# A nanobody against bacterial ribosomal protein uS8

The target is uS8, an RNA-binding protein of the bacterial small ribosomal subunit. The site spans its N-terminal tail and helix, the strand that follows, and a loop between neighbouring strands. The binder is a 122-residue nanobody. All structures and binding effects here are computed predictions, and none has been measured.

Target sequence: MAVSDPIADMLTRIRNALKVRKAIVALPSSKMKMDILSILKKRGFIADFKEISKEGFKEIEIELKYESDGRTPVITETSRISKPGRRVYSKKDDIPRVMQGRGIIVMSTSKGIMSGDDAKKEGLGGEVLLKAW

Starting nanobody: QVQLQESGGGLVQAGGSLRLSCAASGTIYRIYYMGWYRQAPGKERELVASISDDGSTNYADSVKGRFTISRDNAKNTVYLQMNSLKPEDTAVYYCAVRGIEDPDDFPLKSYWGQGTQVTVSS

Predicted complex (target, then binder):
Amino acid sequence: MAVSDPIADMLTRIRNALKVRKAIVALPSSKMKMDILSILKKRGFIADFKEISKEGFKEIEIELKYESDGRTPVITETSRISKPGRRVYSKKDDIPRVMQGRGIIVMSTSKGIMSGDDAKKEGLGGEVLLKAW
Amino acid sequence: QVQLQESGGGLVQAGGSLRLSCAASGTIYRIYYMGWYRQAPGKERELVASISDDGSTNYADSVKGRFTISRDNAKNTVYLQMNSLKPEDTAVYYCAVRGIEDPDDFPLKSYWGQGTQVTVSS
Repeated sequence: MAVSDPIADMLTRIRNALKVRKAIVALPSSKMKMDILSILKKRGFIADFKEISKEGFKEIEIELKYESDGRTPVITETSRISKPGRRVYSKKDDIPRVMQGRGIIVMSTSKGIMSGDDAKKEGLGGEVLLKAW
Repeated sequence: QVQLQESGGGLVQAGGSLRLSCAASGTIYRIYYMGWYRQAPGKERELVASISDDGSTNYADSVKGRFTISRDNAKNTVYLQMNSLKPEDTAVYYCAVRGIEDPDDFPLKSYWGQGTQVTVSS
């Protein structure tokens, strides 16, 4: 089956893997996914990620993160916000907060993919890609 | 169980064209990549061209400008249009698919066709 929204697919694969307590999930690489995952790692939502080559295809392996009990995912929820066919944008002053700052917004701006907090500091608006907490 | 059905190989004169096709069937949840590899006698299998589910393509340097990969997502079929064929293109060409059968699968799995011979005579 083809994937029409690769970012939504990534979030779904992560959520499904967390539900069954997988340590790692793999998916096709793209620059956009790598940039998003960098932000998720920086904010502690995933343990790590790396790009690998398998048989000439570039893939990302994502190391998922659990609380100290080894069972409770660090990520409580993820939501795809802007989608192909229903784009969602925000001005610098309207960037929503997630869980009173305990979550994160990921945005696409004129200066690249960044967290909503960083976009606000840079004075940038942009497309609201996803949220997580 | 994923099954791959290849077609389109054969014998062709240098400068000629061939079109390979490969249809994927069976239990498939997601197909992330489809592609073509080739193996000439005494050589290792090499990537010729690949296409991802978003349409992004990758080509070996030796075939750029002569080969074109495309896919029909509705039919789960990948095509390789091979133009300006050279004797050096002679090889067994393998269809490959990377994906998963179940939503929970890790890692991605590779599925291979049986191969089809392409022979380019000078």

Numbering runs sequentially along each chain rather than following an antibody scheme. Substitutions are always in the nanobody, and each variant is compared with the current lead, initially the starting design.

## CDR1 along the helix and strands

We begin with R30Y/Y33F. In CDR1, R30 forms a salt bridge with target D9, while Y33 lies against target P28 and F57 and hydrogen-bonds to the backbone of K58. Against the current lead, predicted binding is far weaker. The model cannot place the variant reliably, so there are no new contacts to read. Losing the charge opposite D9 is a plausible cause, but the two substitutions cannot be separated.

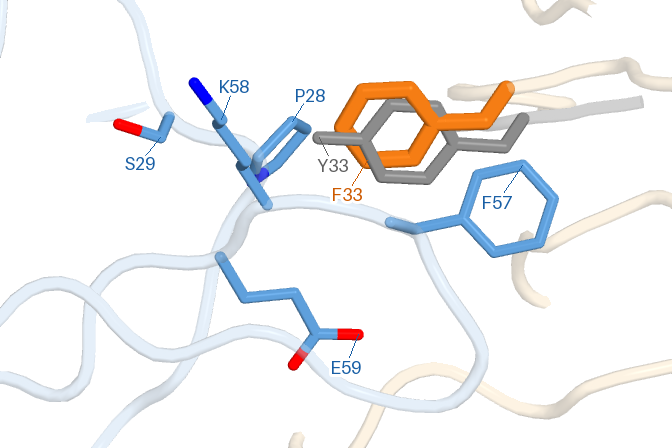
Y33F beside target P28, F57 and K58, with the old side chain gray, the new one orange and target residues blue. Here and below, any dashes link polar atoms that lie close in one sampled model; the text follows the consensus of the predictions, so the two can differ.

Next is I31G/Y32L, also in CDR1. I31 only grazes target M1, whereas Y32 hydrogen-bonds to target D9 and R13 and rests against D9 and P28. Swapped into the lead, the pair severely impairs predicted binding, and no dependable pose emerges. Leucine may be a poor stand-in for a flat ring, or glycine may loosen the loop.

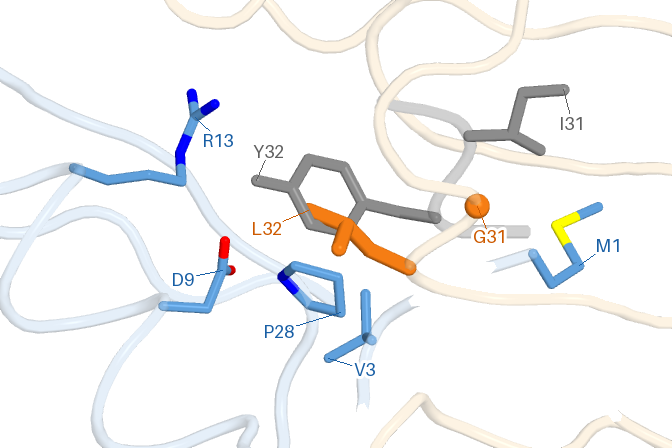
I31G/Y32L with target M1, D9, R13 and P28.

## CDR3 at the end of the helix

D104R reverses the charge of a CDR3 residue that lies against target V20 and K22. Following this substitution, the complex shows improved predicted binding, and the variant becomes the lead. The arginine itself merely brushes V20. Nearby, binder F106 gives up side-on contact with target I24 and A26, meets N16 and A17, and gains a backbone hydrogen bond to R13. The benefit may therefore come from the loop settling toward the helix.

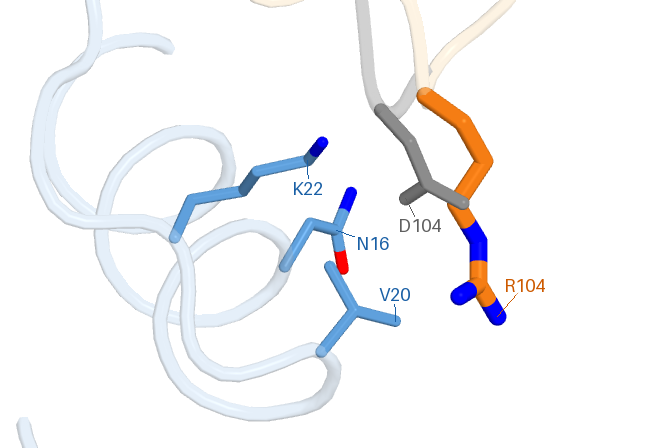
D104R near target N16, V20 and K22.

## CDR1 over target P28

Y32F/G55N removes the hydroxyl from Y32, which now touches target V3, D9 and P28 and hydrogen-bonds to D9 and R13. It also replaces a CDR2 glycine that has no steady target contact. Variant and lead are about equivalent in predicted binding, so the lead stays. F32 sits against R13 and P28, and N55 remains uninvolved. Binder D53 gains a backbone hydrogen bond with target V3 but comes close to the like-charged D9, while binder I31 and D105 lose backbone hydrogen bonds. Gains and losses may cancel, and the hydroxyl looks dispensable.

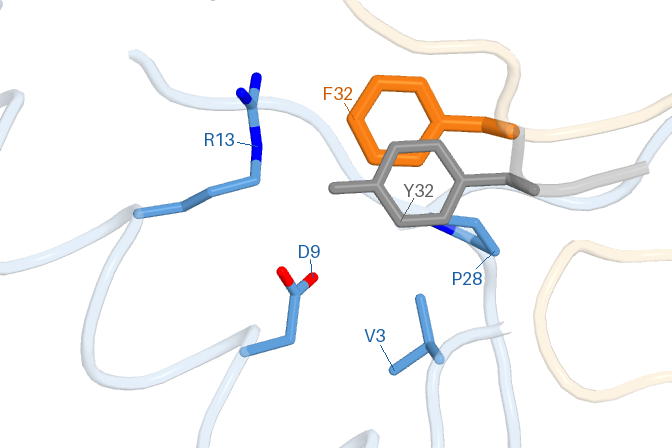
Y32F with target V3, D9, R13 and P28.

Y32F/Y33H pairs the same phenylalanine with a replacement for Y33, still against target P28 and F57 and bonded to the K58 backbone. In the lead, this change boosts predicted binding, and both substitutions are carried forward. H33 loses the K58 bond, keeps P28 and F57, and adds contact with target E59. F32 and D53 behave as in the previous variant, and framework N73 now hydrogen-bonds to the backbone of target M1. The comparison suggests that the smaller ring at 33 fits better, though G55N could have masked a benefit from F32.

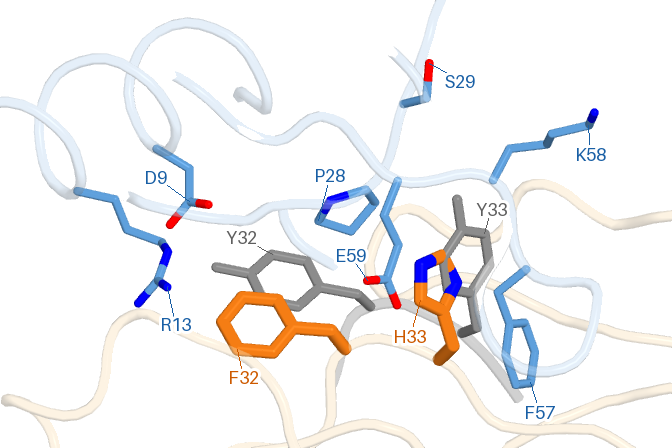
Y32F/Y33H with target R13, P28, F57 and E59.

## The flanks in CDR2 and CDR3

D54T/S110Y alters opposite ends of the interface. CDR2's D54 lightly contacts target A2, V3 and P6, and CDR3's S110 nestles against target E55 and hydrogen-bonds to it. With both substitutions, the complex shows greatly impaired predicted binding and has no trustworthy pose. Tyrosine may be too large for the serine's place, although removing the aspartate could matter as much.

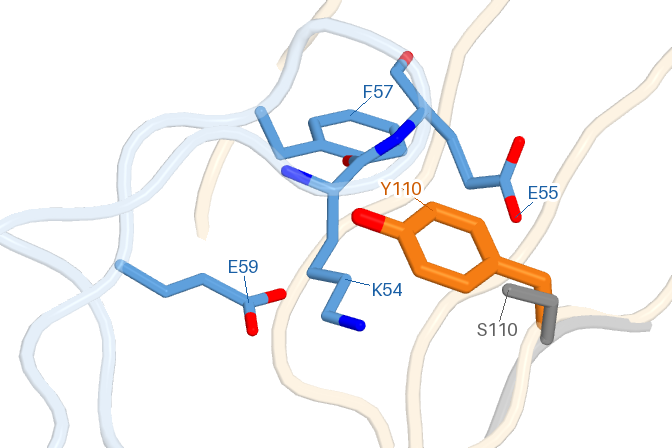
S110Y, laid onto the earlier design's pose, near target K54, E55 and F57.

D54M/L108I replaces the same aspartate along with CDR3's L108, which lies against target A26 and E59. Relative to the lead, predicted binding is much weaker, and the nanobody's position is uncertain. Isoleucine branches closer to the backbone than leucine and may sit badly against the strand. Equally, D54 may help shape CDR2 in a way its sparse contacts do not reveal.

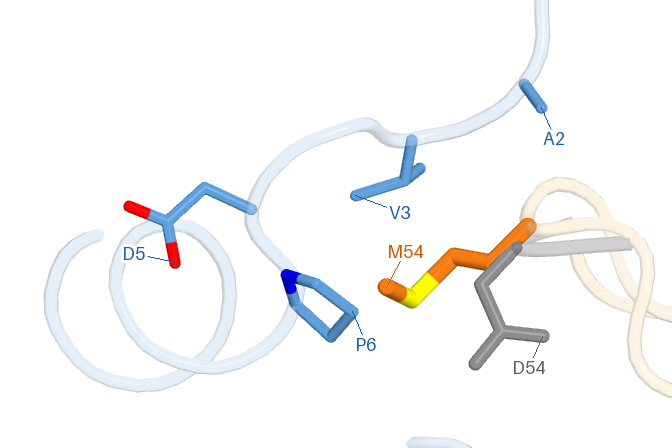
D54M, laid onto the earlier design's pose, near target A2, V3 and P6.

R104D restores the original aspartate in place of an arginine that now just skims target K22. Put into the lead, it leaves predicted binding essentially unaltered, and R104 stays for now. The aspartate skims K22 too. Charge at this peripheral position evidently matters little in this background, so arginine's earlier advantage seems to depend on the surrounding sequence.

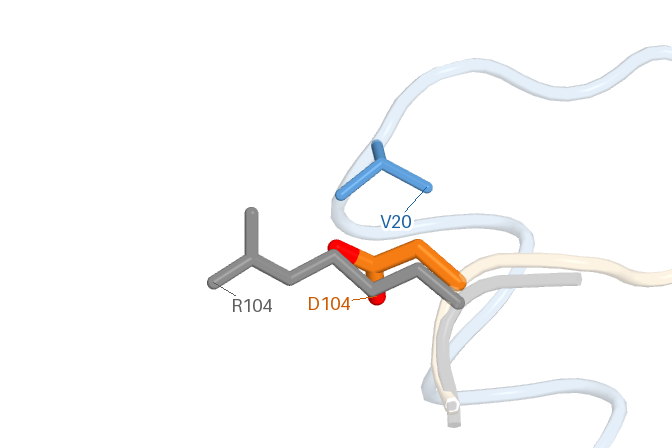
R104D beside target V20.

## The surface from R13 to F57

F32E puts a carboxylate in place of the CDR1 ring lying against target R13 and P28. Following this substitution, predicted binding is sharply impaired, with no credible pose. Glutamate might have paired with R13, but this single change suggests that the position needs a ring's broad surface against the proline and arginine. That reading fits the tolerance of both tyrosine and phenylalanine, and the poor showing of the leucine variant.

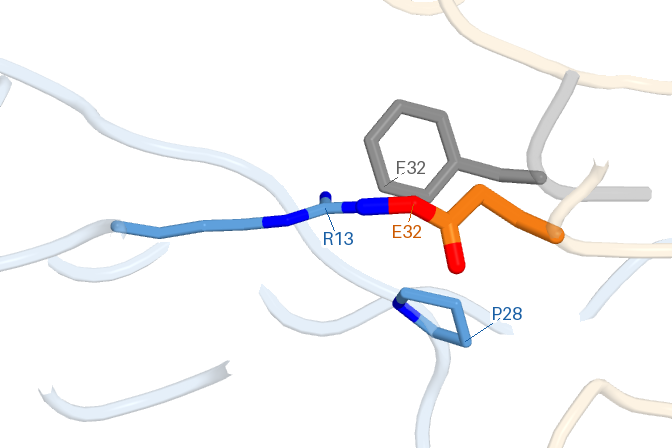
F32E with target R13 and P28.

S50R/L108Y enlarges CDR2's S50, which touches target F57, and L108, which touches target A26 and E59. Compared with the lead, the variant is predicted to bind far more weakly, and it cannot be positioned with confidence. Both original residues already reach the target, so either larger side chain could crowd the interface.

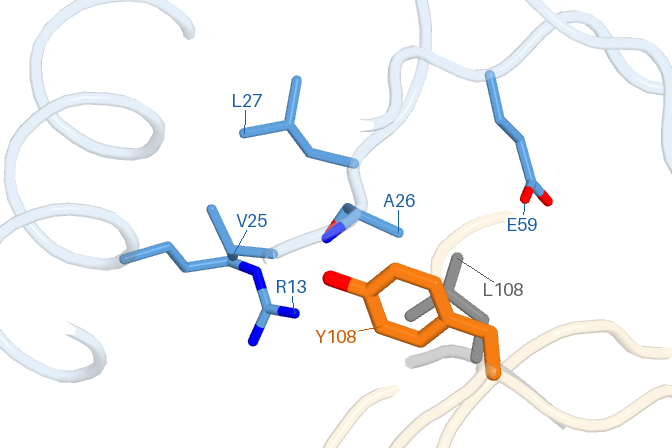
L108Y, laid onto the earlier design's pose, near target V25, A26 and E59.

F106G/L108G strips two CDR3 side chains. F106 contacts target N16, A17, V20, K22 and V25 and makes backbone hydrogen bonds with R13 and A26, while L108 covers A26 and E59. Introduced into the lead, the glycines greatly weaken predicted binding and leave the pose unresolved. They probably remove buried nonpolar surface and make the loop more flexible, though each position's share is unknown.

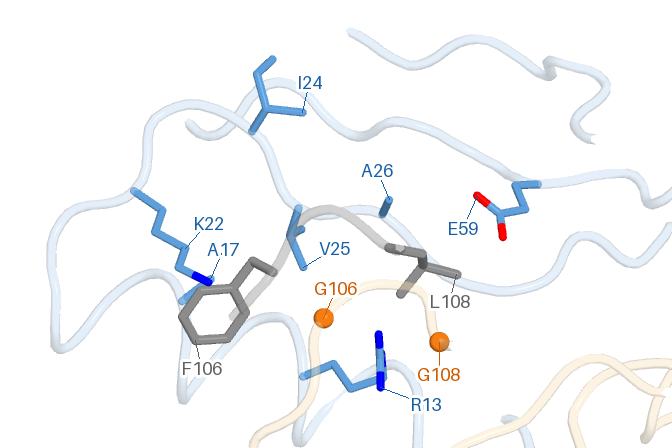
F106G/L108G with target R13, A17, V25, A26 and E59.

H33T/R104D shrinks the histidine lying against target P28, F57 and E59, and again replaces the arginine at the fringe of K22. After these substitutions the complex shows improved predicted binding, and this becomes the lead. T33 retains only F57, and D104 grazes V20 and K22. Because R104D alone was neutral in the same background, threonine is the likely source of the gain. The contacts do not explain it, although a compact side chain may let its neighbours seat more comfortably.

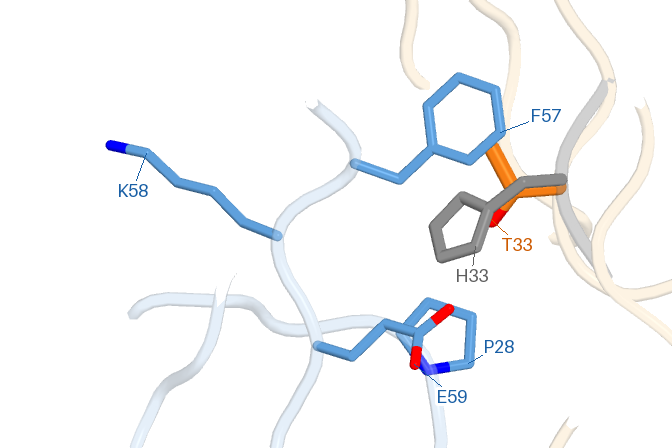
H33T with target P28, F57 and E59.

## The loops bordering the helix

D54L/F106L puts leucine at two positions. D54 now rests against target P6, and F106 keeps its contacts between the helix and strand, from R13 to A26. Against the lead, predicted binding is far weaker, and no reliable pose is found. Leucine may not fill the space the phenyl ring occupies. However, every variant lacking D54 has also fared badly, so the cause remains ambiguous.

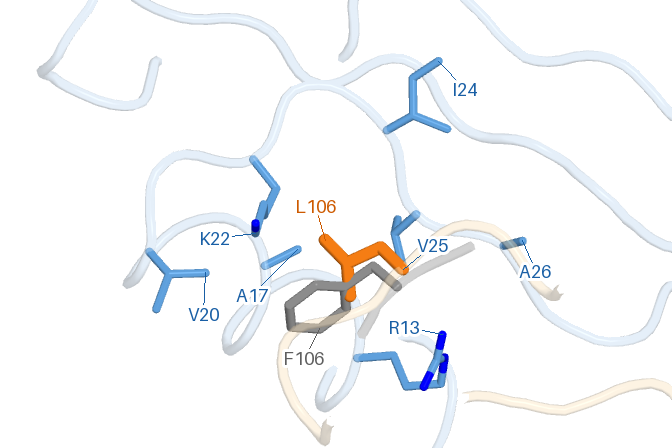
F106L with target R13, A17, V20, K22 and V25.

A96E/I100E adds negative charge at two CDR3 positions, where A96 makes glancing contact with target F57 and I100 with target R13. Swapped into the lead, the pair drastically impairs predicted binding, leaving no convincing pose. E96 could place a carboxylate in a cramped spot near F57 and the acidic E55, and losing I100 could disturb the loop's own structure. Neither effect is isolated.

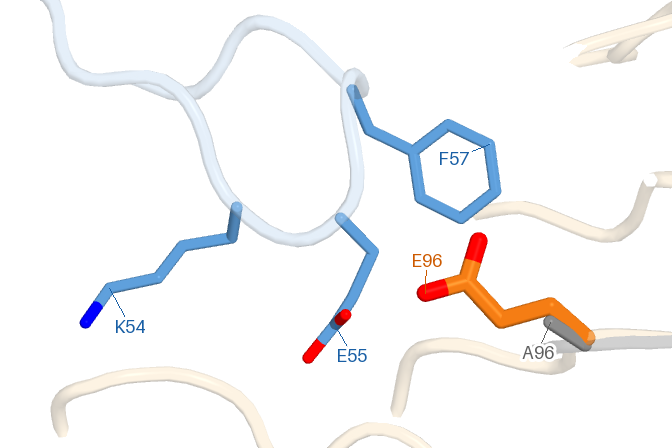
A96E, laid onto the earlier design's pose, near target K54, E55 and F57.

S52N/P107E changes a CDR2 serine that only just reaches target P28 and a CDR3 proline that only just reaches target A26. Following these substitutions, the complex shows improved predicted binding, and the variant takes over as lead. N52 makes fuller contact with P28, and E107 lies against target I24. Neither shows a new hydrogen bond or salt bridge, so longer side chains closing gaps are the likely explanation. Either or both could be responsible.

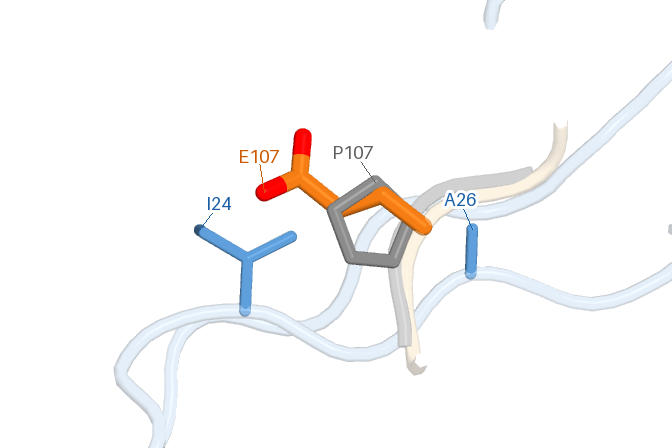
P107E with target I24 and A26.

D53N/F106Y makes two conservative changes. CDR2's D53 contacts target V3, shares a backbone hydrogen bond with it, and sits near the like-charged D9. F106 lies among target N16, A17, K22 and V25, with its backbone bonds to R13 and A26. Versus the lead, predicted binding is much weaker, and the pose is undetermined. Asparagine should ease repulsion from D9, which makes an extra hydroxyl in the snug space around F106 a tempting suspect, but D53 may have a structural role of its own.

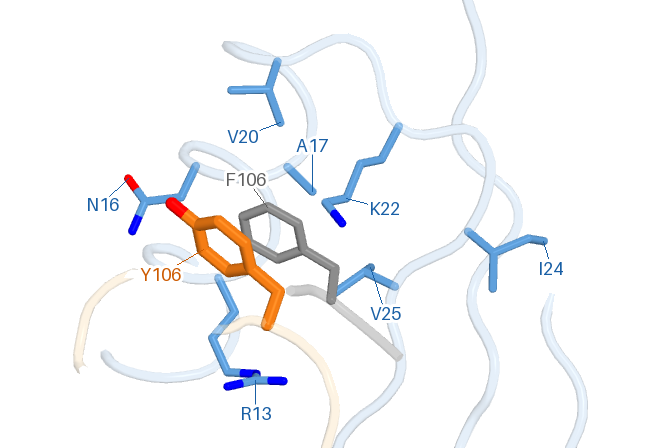
F106Y with target R13, N16, A17, K22 and V25.

## What this surface of uS8 asks for

The best design overall carries Y32F/Y33T/S52N/P107E, with position 104 back to aspartate. It has a confidently modelled interface and is predicted to bind far better than the starting nanobody.

Final nanobody: QVQLQESGGGLVQAGGSLRLSCAASGTIYRIFTMGWYRQAPGKERELVASINDDGSTNYADSVKGRFTISRDNAKNTVYLQMNSLKPEDTAVYYCAVRGIEDPDDFELKSYWGQGTQVTVSS

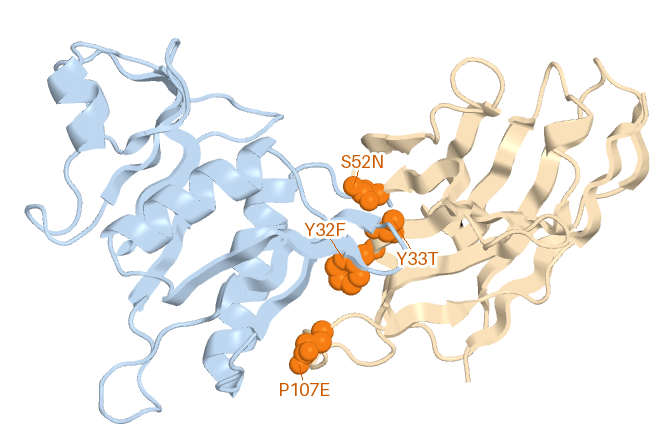
The whole final complex, with the target pale blue, the nanobody pale orange and side chains that differ from the start as orange spheres.

The predictions favor a binder with phenylalanine at 106, between the target's helix and strand, and an aromatic ring at 32, against target R13 and P28. Leucine at 108 covers target A26. Target F57 is surrounded by binder T33, Y37, L47, S50 and R98, and a compact residue appears preferable at 33.

The modelled polar anchors are binder R30 with target D9, R98 with target E59, and Y37 and S110 with target E55, alongside backbone bonds from D53 and F106. At the margins, the predictions favor the N52 and E107 pair reaching target P28 and I24, while position 104 accepts either charge.

The clearest thing to avoid is glutamate at 32. The other warnings come from paired substitutions and are less certain: replacing R30, D53, D54, F106 or L108, putting glycine at 31, adding bulk at 50 or 110, and introducing acids at 96 and 100.